Interviewer: The target is an SCP2 domain-containing protein: MNIIELTKKAVELANRDEKLKEKIKNTVVTIVMLCKNGEDQAFTFSVDKGEMSFSEKKLENPDFQFEISKKDYFNLMTGKAFGMVLMATGKMKITKGTWVEINKIATPLGIIPKLGKQIASKEQVYEG

The starting binder is a nanobody: EVQLVESGGGLVQAGGSLRLSCVASGIIRLGEQLAWYRQPPGNERDWVATIFPTFTVYADSVKGRFTVSRDNAKNTLYLQMNSLEPEDTATYYCWDIDKDIWGQGTLVTVSS

In silico complex, binder last:
């Protein structure tokens, strides 16, 4: 499967997890991942009170926006890299949002890559 | 001209401690995302730690031994290095991630 199909499957698995839904039941947040590679590609993650969604369209006014390479996005979503380390090393840069509210995205940014790693351990995933 | 200046490097025996400073000069204020990197002799730069407004992240090799702090009134970033080991020998650099500005580095040598 490609990385987009992996991301969609990870979001579907997250929505079936009742313990996760309880943890994020009061969370309302939108996150854009802007993948810079000559041609802009954007992914939007939304959390609305326990429900997560994924879109390949750029939301214009997200709560958070990150810039990341396509390679680092692949490594993030397959669990080969951690989001906190990517931010700490400048490979994933926050371009919209506030550091005071960063904890709103800690669970979504942690669980989706974790589920992506589990899927990638069972199925072949392509960078392209 | 505005730049980042590291200081506090030197020669120390294994098990010792050093405190590094990184000060921004001129009218520039340090940004919100600040990092320490190190370049061991003959190797590439390695990430050490990054401080954000509400938390700090450390490389596994330094966690528990190194502490990053900042003093906004003095426009200075610090690296407290304890329990130093010979493999900590490197030139240490500060990086203002927001402005993409690097310092010139300060040499730390840890002898056995």
């Amino acid at each position: 499967m490609n990385i987009i199909e992996l991301t969609k499957k990870a979001v579907e698995l997250a929505n079936r997890d009742e313990k996760l839904k309880e943890k994020i039941k009061n969370t309302v947040v939108t996150i854009v991942m802007l993948c810079k590679n000559g041609e802009d590609q954007a992914f939007t993650f939304s959390v609305d009170k326990g429900e997560m969604s994924f879109s390949e369209k750029k939301l214009e006014n997200p709560d958070f926006q990150f810039e990341i390479s396509k390679k680092d996005y692949f490594n993030l979503m397959t669990g080969k890299a951690f989001g906190m380390v990517l931010m700490a090393t400048g490979k994933m840069k926050i371009t919209k949002g506030t550091w005071v509210e960063i904890n709103k995205i800690a669970t979504p940014l942690g669980i989706i890559p974790k589920l992506g790693k589990q899927i990638a351990s069972k199925e072949q995933v392509y960078e392209g | 001209e505005v730049q980042l200046v590291e200081s506090g490097g030197g020669l120390v025996q294994a098990g010792g401690s050093l405190r590094l400073s990184c000060v921004a000069s001129g009218i520039i204020r340090l940004g919100e995302q600040l990092a320490w990197y190190r370049q061991p002799p003959g190797n590439e730069r390695d990430w050490v730690a990054t401080i954000f407004p509400t938390f700090t992240v450390y490389a596994d090799s330094v966690k528990g031994r190194f502490t990053v702090s900042r003093d906004n009134a003095k426009n200075t970033l610090y690296l407290q290095m304890n329990s130093l080991e010979p493999e900590d020998t490197a030139t240490y650099y500060c990086w203002d991630i927001d402005k993409d500005i690097w310092g010139q580095g300060t040499l730390v040598t840890v002898s056995s």

How does it sit?

Designer: It lies against the target's helical stretch from M84 to T89 and the loop residues G90 and W99. In the binder's CDR2, T50 hydrogen-bonds to the backbone of A88, while F52, P53, F55 and V57 together cover M84, M87, A88 and W99. Q33 in CDR1 meets W99, framework W47 rests against A88 and T89, and W95 in CDR3 touches G90. Numbering runs sequentially along each chain, not by an antibody scheme. All structures and outcomes here are computed, not measured.

Interviewer: Each candidate is compared with the parent, the best design so far. What happens with the binder swaps F55I and K99R?

Designer: Predicted binding is much weaker. In the parent, F55 touches the target's M84 and W99, while K99 in CDR3 has no stable contact. The candidate has no reliable pose, and neither swap can be singled out.

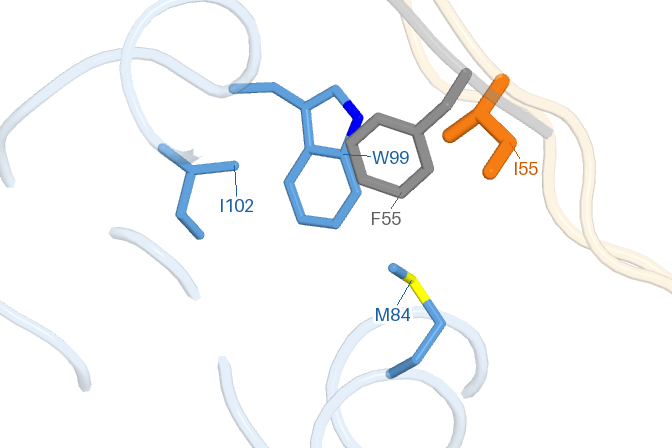
F55I near the target's M84, W99 and I102, with the old side chain gray, the new one orange and target residues blue. These views use one predicted model apiece and draw its polar contacts as dashes; the description keeps to bonds found in a majority of the models.

Interviewer: What about T50I with I97P?

Designer: The pair is computed to be strongly unfavorable. Isoleucine lacks the threonine hydroxyl that probably bonds to the target's A88 backbone, and proline may constrain CDR3 where I97 only grazes the target. Either could explain the loss of a dependable pose.

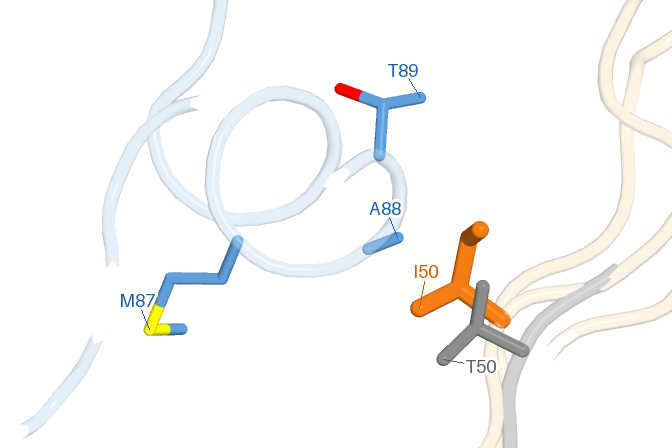
T50I overlaid on the parent's pose, beside the target's M87, A88 and T89.

Interviewer: And F52L alone?

Designer: Predicted affinity falls sharply. The ring of F52 lies against the target's M87, A88 and W99, whereas the leucine candidate cannot be placed with confidence. Hydrophobicity alone is apparently not enough here.

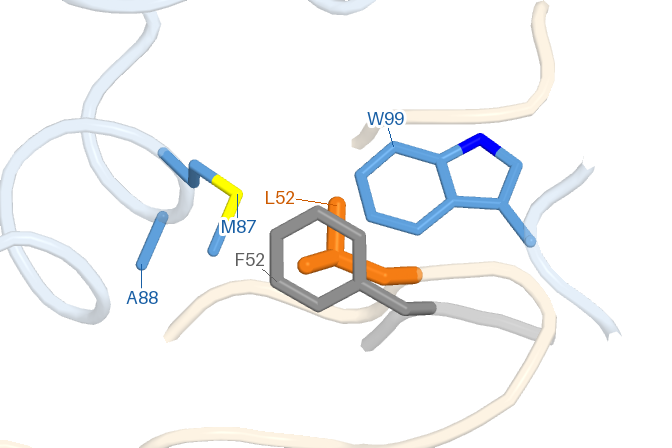
F52L with the target's M87, A88 and W99.

Interviewer: Suppose F52M comes with P53G.

Designer: Predicted affinity rises, and this becomes the parent. M52 keeps the ring's partners and also reaches the target's M84, perhaps because an unbranched, flexible chain follows the surface better. G53 only brushes W99, which proline rested against, and binder F55 loses W99 too. The gain belongs to the pair.

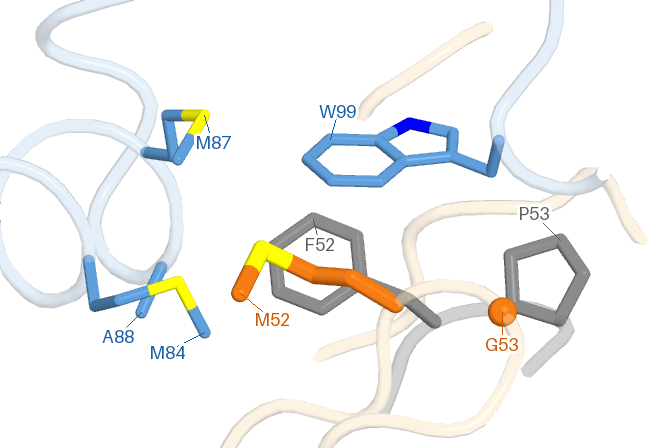
F52M and P53G among the target's M84, M87, A88 and W99.

Interviewer: What do I97G and D98E do in CDR3?

Designer: They are predicted to be beneficial, and both are carried forward. Neither new residue holds a lasting contact, and binder positions 97 and 95 both let go of the target's G90. However, Q33 gains a hydrogen bond to the target's M87 backbone, so the effect may be an indirect resettling of the binder.

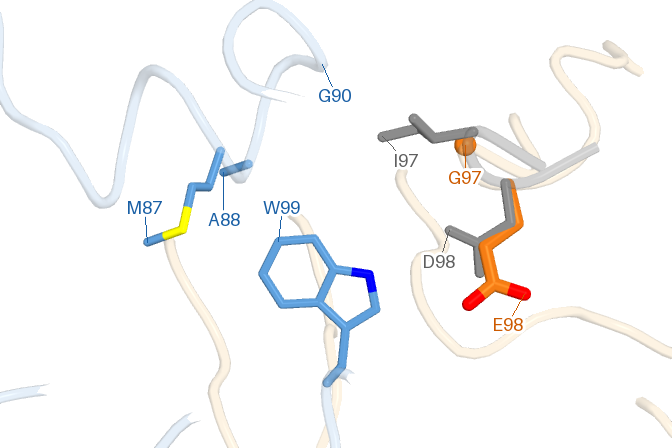
I97G and D98E, shown with the target's M87, A88, G90 and W99.

Interviewer: How does V57L with G97A fare?

Designer: Predicted binding is far weaker. V57 sits against the target's A88, and G97 has no regular partner. Both swaps add bulk, but without a trustworthy pose I cannot say which matters.

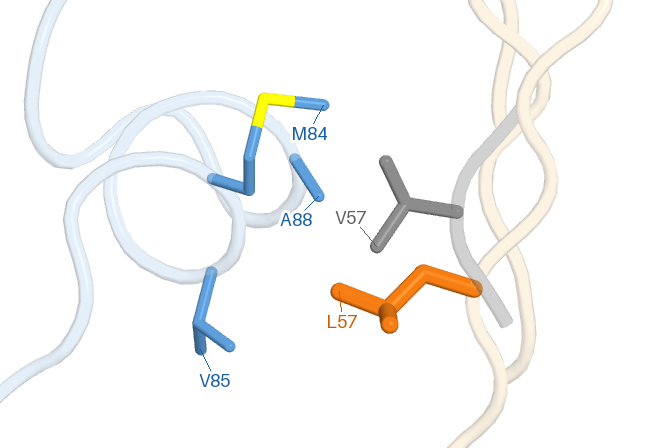
V57L near the target's M84, V85 and A88.

Interviewer: And T50M with E98K?

Designer: That is predicted to be highly deleterious, with no convincing pose. Methionine is longer than threonine and cannot offer a hydroxyl to the target's A88. The charge reversal at binder position 98 removes no steady contact, though it could still contribute.

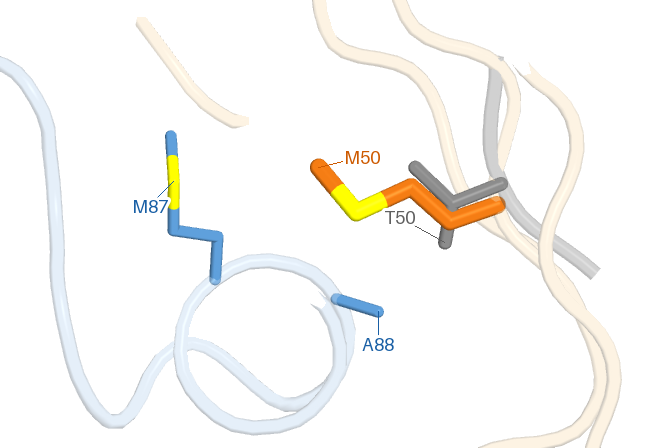
T50M beside the target's M87 and A88.

Interviewer: What does V57P do by itself?

Designer: It is computed to be very unfavorable. The parent's valine touches the target's A88, and the proline candidate finds no reliable placement. Proline removes a backbone NH and restricts the chain, so it may distort this edge of CDR2.

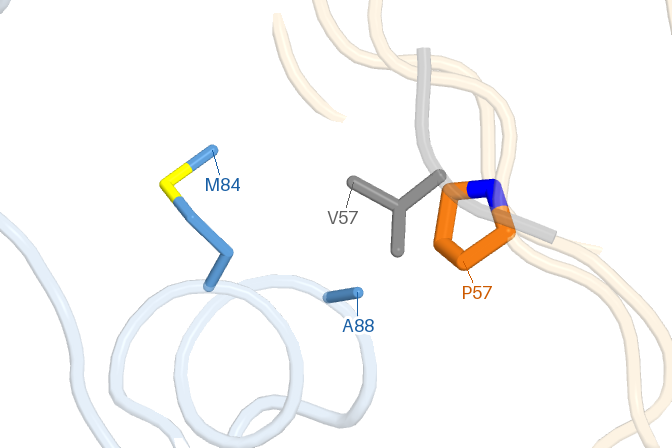
V57P with the target's M84 and A88.

Interviewer: What if G53P restores the proline, alongside F55M?

Designer: Predicted affinity falls. P53 regains the target's W99, and binder Q33 and T54 form new hydrogen bonds to the backbones of A88 and W99. But M55 keeps only M84, where F55 now also reaches I102 and N103, and binder M52 loses M84 and M87. The lost packing seems to outweigh the new bonds.

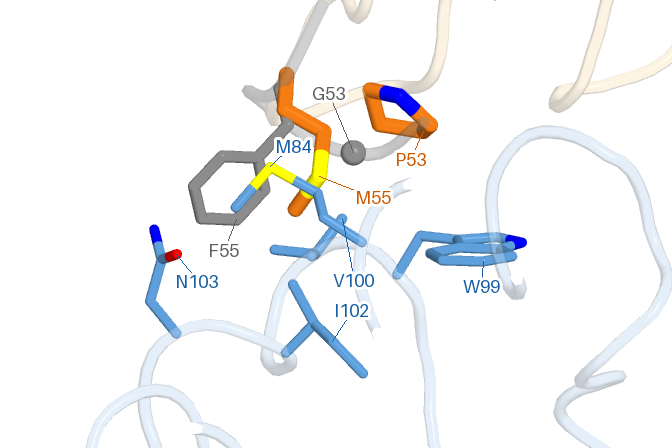
G53P and F55M with the target's M84, W99, V100, I102 and N103.

Interviewer: How about E32I with T50V?

Designer: Predicted binding is much weaker, and the pose is uncertain. E32 in CDR1 lies against the target's W99 in the parent. Valine nearly matches threonine in shape, which points to the hydroxyl facing A88 as important, but E32I clouds that inference.

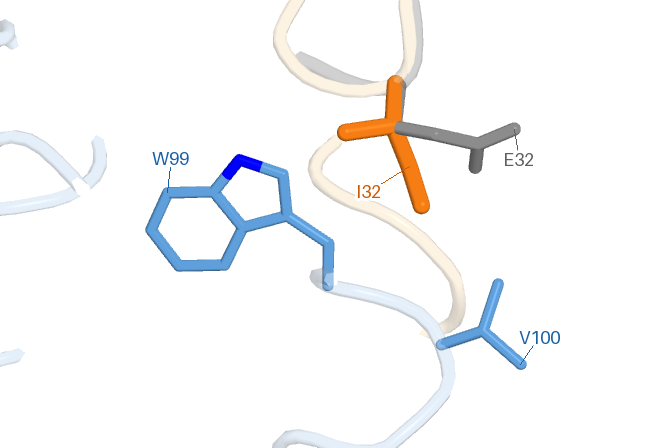
E32I overlaid on the parent's pose, near the target's W99 and V100.

Interviewer: And Q33Y?

Designer: Predicted affinity drops steeply. Glutamine both hydrogen-bonds to the target's M87 backbone and lies against W99. A bulky, rigid tyrosine probably cannot do both jobs in that space, and no credible pose emerges.

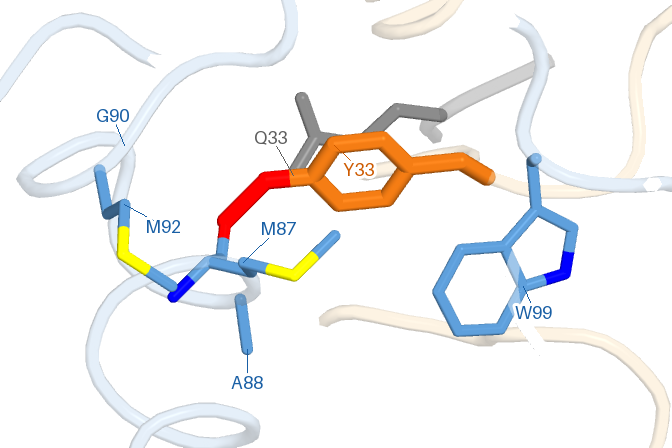
Q33Y with the target's M87, A88, G90, M92 and W99.

Interviewer: What comes of M52F with F55Q?

Designer: The combination is computed to be strongly unfavorable. F52 keeps the target's M84, A88 and W99 but loses M87. Q55 keeps M84 and hydrogen-bonds to N103, yet gives up I102. A polar bond may be poor compensation for hydrophobic coverage, though the two swaps are not separated.

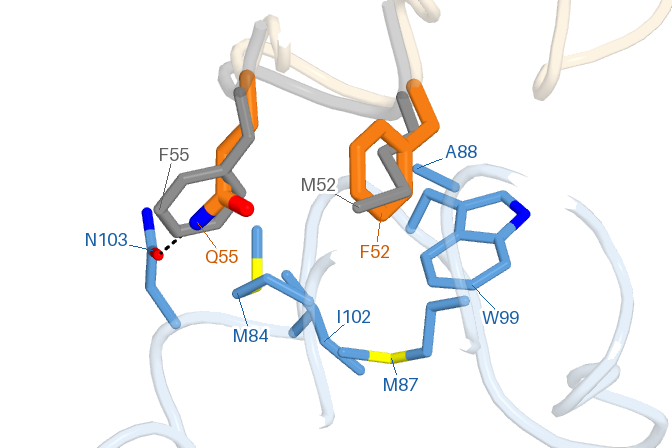
M52F and F55Q among the target's M84, M87, A88, W99, I102 and N103.

Interviewer: Take T50A with D100W in the binder.

Designer: They are predicted to be severely deleterious, leaving no dependable pose. Alanine is small, yet it too lacks a hydroxyl for the target's A88. Binder D100 has no stable contact to lose, although the bulk of tryptophan could do separate harm.

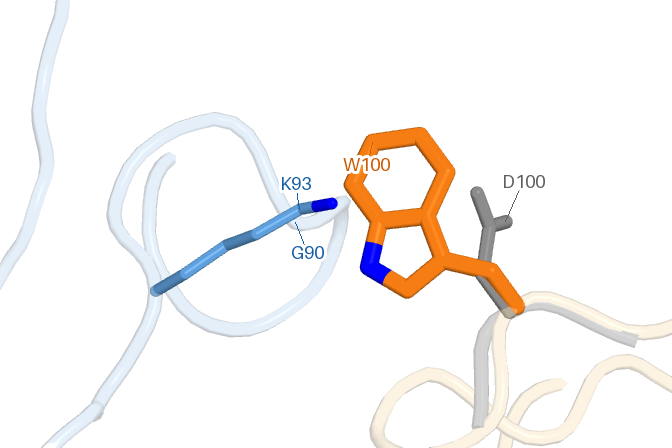
D100W overlaid on the parent's pose, near the target's G90 and K93.

Interviewer: And T50F alone?

Designer: Predicted binding is far weaker, again without a reliable pose. Here the loss traces to position 50 itself. A ring may crowd the target's A88, but what all the replacements at this position share is the missing hydroxyl.

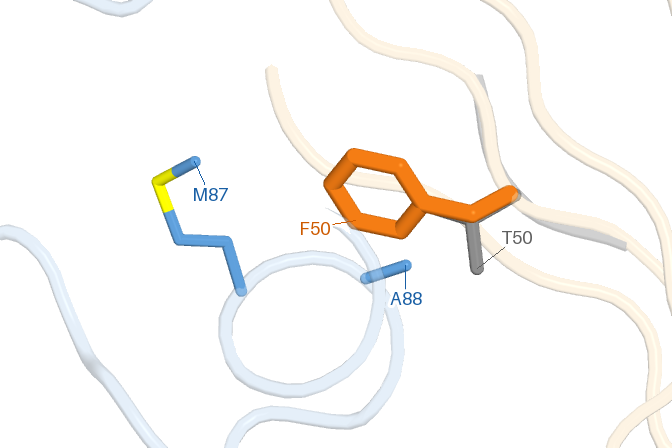
T50F overlaid on the parent's pose, beside the target's M87 and A88.

Interviewer: What about G31K with F55I?

Designer: Predicted binding is stronger, making this the new parent. I55 keeps the target's M84 and I102 while releasing N103, and binder E98 now reaches W99. Position 31 in CDR1 has no steady contact before or after. F55I fared very differently on the starting design, so its effect may depend on the remodelled CDR2 or on the accompanying swap.

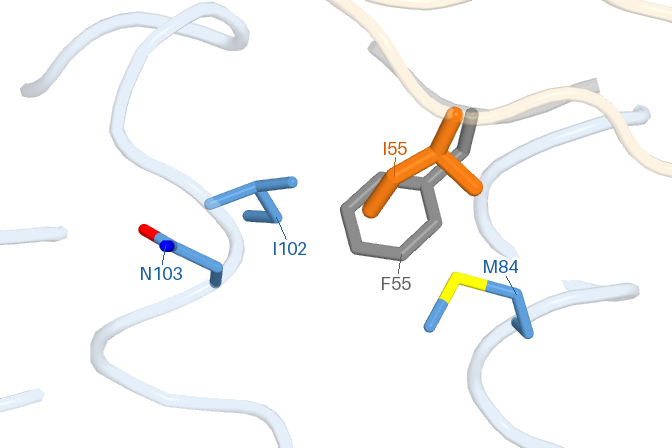
F55I with the target's M84, I102 and N103.

Interviewer: How does V57L do when paired with K99R?

Designer: Predicted affinity falls. L57 retains valine's contacts with the target's M84 and A88 and adds V85, while binder position 99 stays unengaged. The contacts do not explain the decline, although both candidates carrying L57 lose ground, hinting that valine fits better.

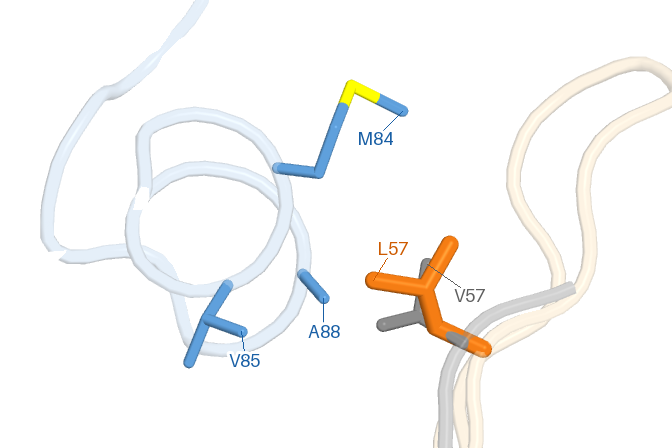
V57L beside the target's M84, V85 and A88.

Interviewer: And E32D?

Designer: It is computed to be favorable and joins the parent. Aspartate touches the target's W99 and V100 just as glutamate does. The gain is this swap's alone, but the contacts do not explain it. Possibly the shorter chain gives up less freedom on binding.

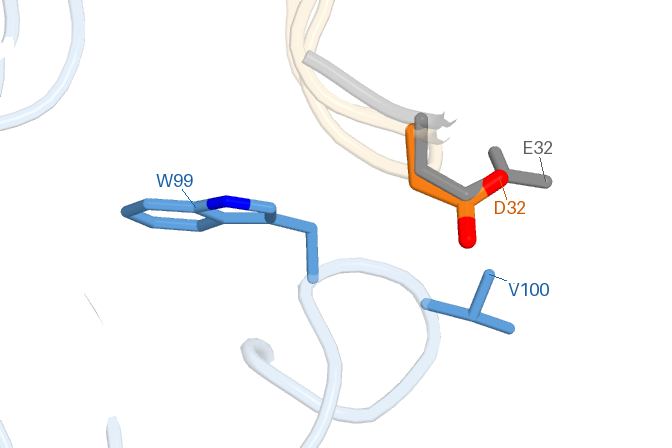
E32D against the target's W99 and V100.

Interviewer: What do I28T and T54S change?

Designer: The pair is predicted to be neutral, so the parent stays. S54 hydrogen-bonds to the target's N103, which T54 only skims, and position 28 in CDR1 has no lasting contact either way. The new bond may merely replace one with water.

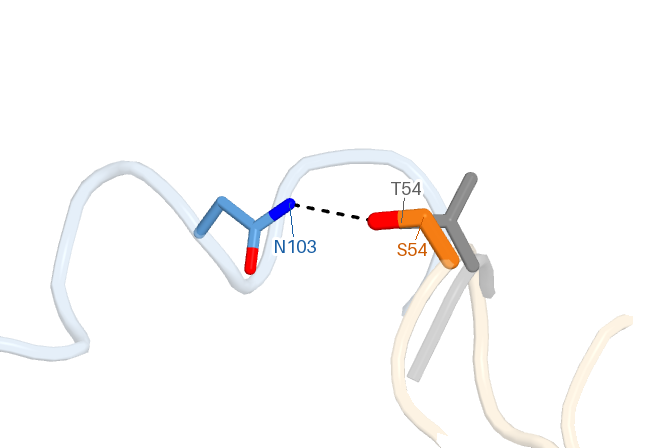
T54S beside the target's N103.

Interviewer: And I28T with K99R?

Designer: Predicted affinity is essentially unchanged, and neither swap is kept. Neither binder position engages the target steadily, before or after. That suggests K99R is not the main cause of the earlier losses it accompanies.

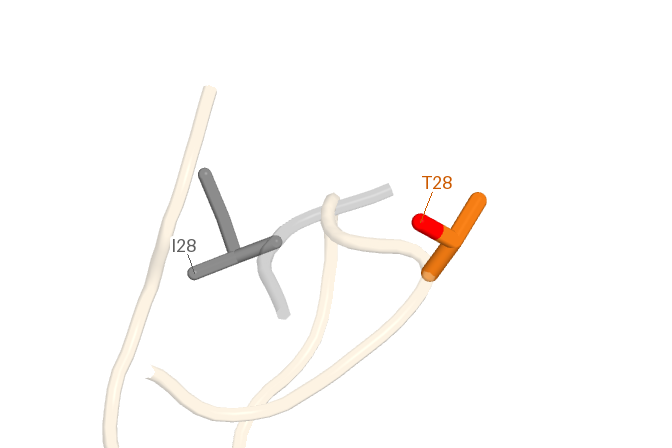
I28T with the parent laid onto the new pose and no target residue close enough to draw.

Interviewer: Which design comes out best overall?

Designer: The one carrying G31K, E32D, F52M, P53G, F55I, I97G and D98E: EVQLVESGGGLVQAGGSLRLSCVASGIIRLKDQLAWYRQPPGNERDWVATIMGTITVYADSVKGRFTVSRDNAKNTLYLQMNSLEPEDTATYYCWDGEKDIWGQGTLVTVSS

Its predicted binding is far stronger than the starting design's, and its interface is modelled with confidence.

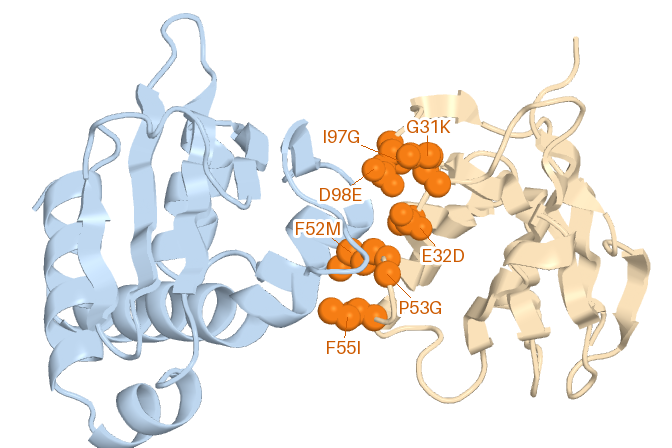
The whole final complex, with the target pale blue, the binder pale orange and side chains that differ from the start as orange spheres.

Interviewer: So what does this target want from a binder?

Designer: The predictions favor hydrogen bonds to the exposed backbone of its helix, surrounded by well-fitted hydrophobic side chains. Binder Q33, T50 and framework Y37 bond to the backbones of the target's M87, A88 and T89, respectively. Flexible M52 spans M84, M87, A88 and W99, with I55 covering M84 and I102, and compact V57 covering M84 and A88. Binder W47 and W95 rest against T89, though they and Y37 are never varied. The target's W99 is also flanked by binder D32 and E98, with the shorter acid preferred at 32. Glycines at 53 and 97 and lysine at 31 come with gains, but only in pairs.

The predictions argue against losing the hydroxyl at binder position 50, and against tyrosine at 33, leucine at 52, and proline or probably leucine at 57. They also give no reason to trade hydrophobic coverage of the target's M84, M87 and I102 for extra hydrogen bonds at the rim.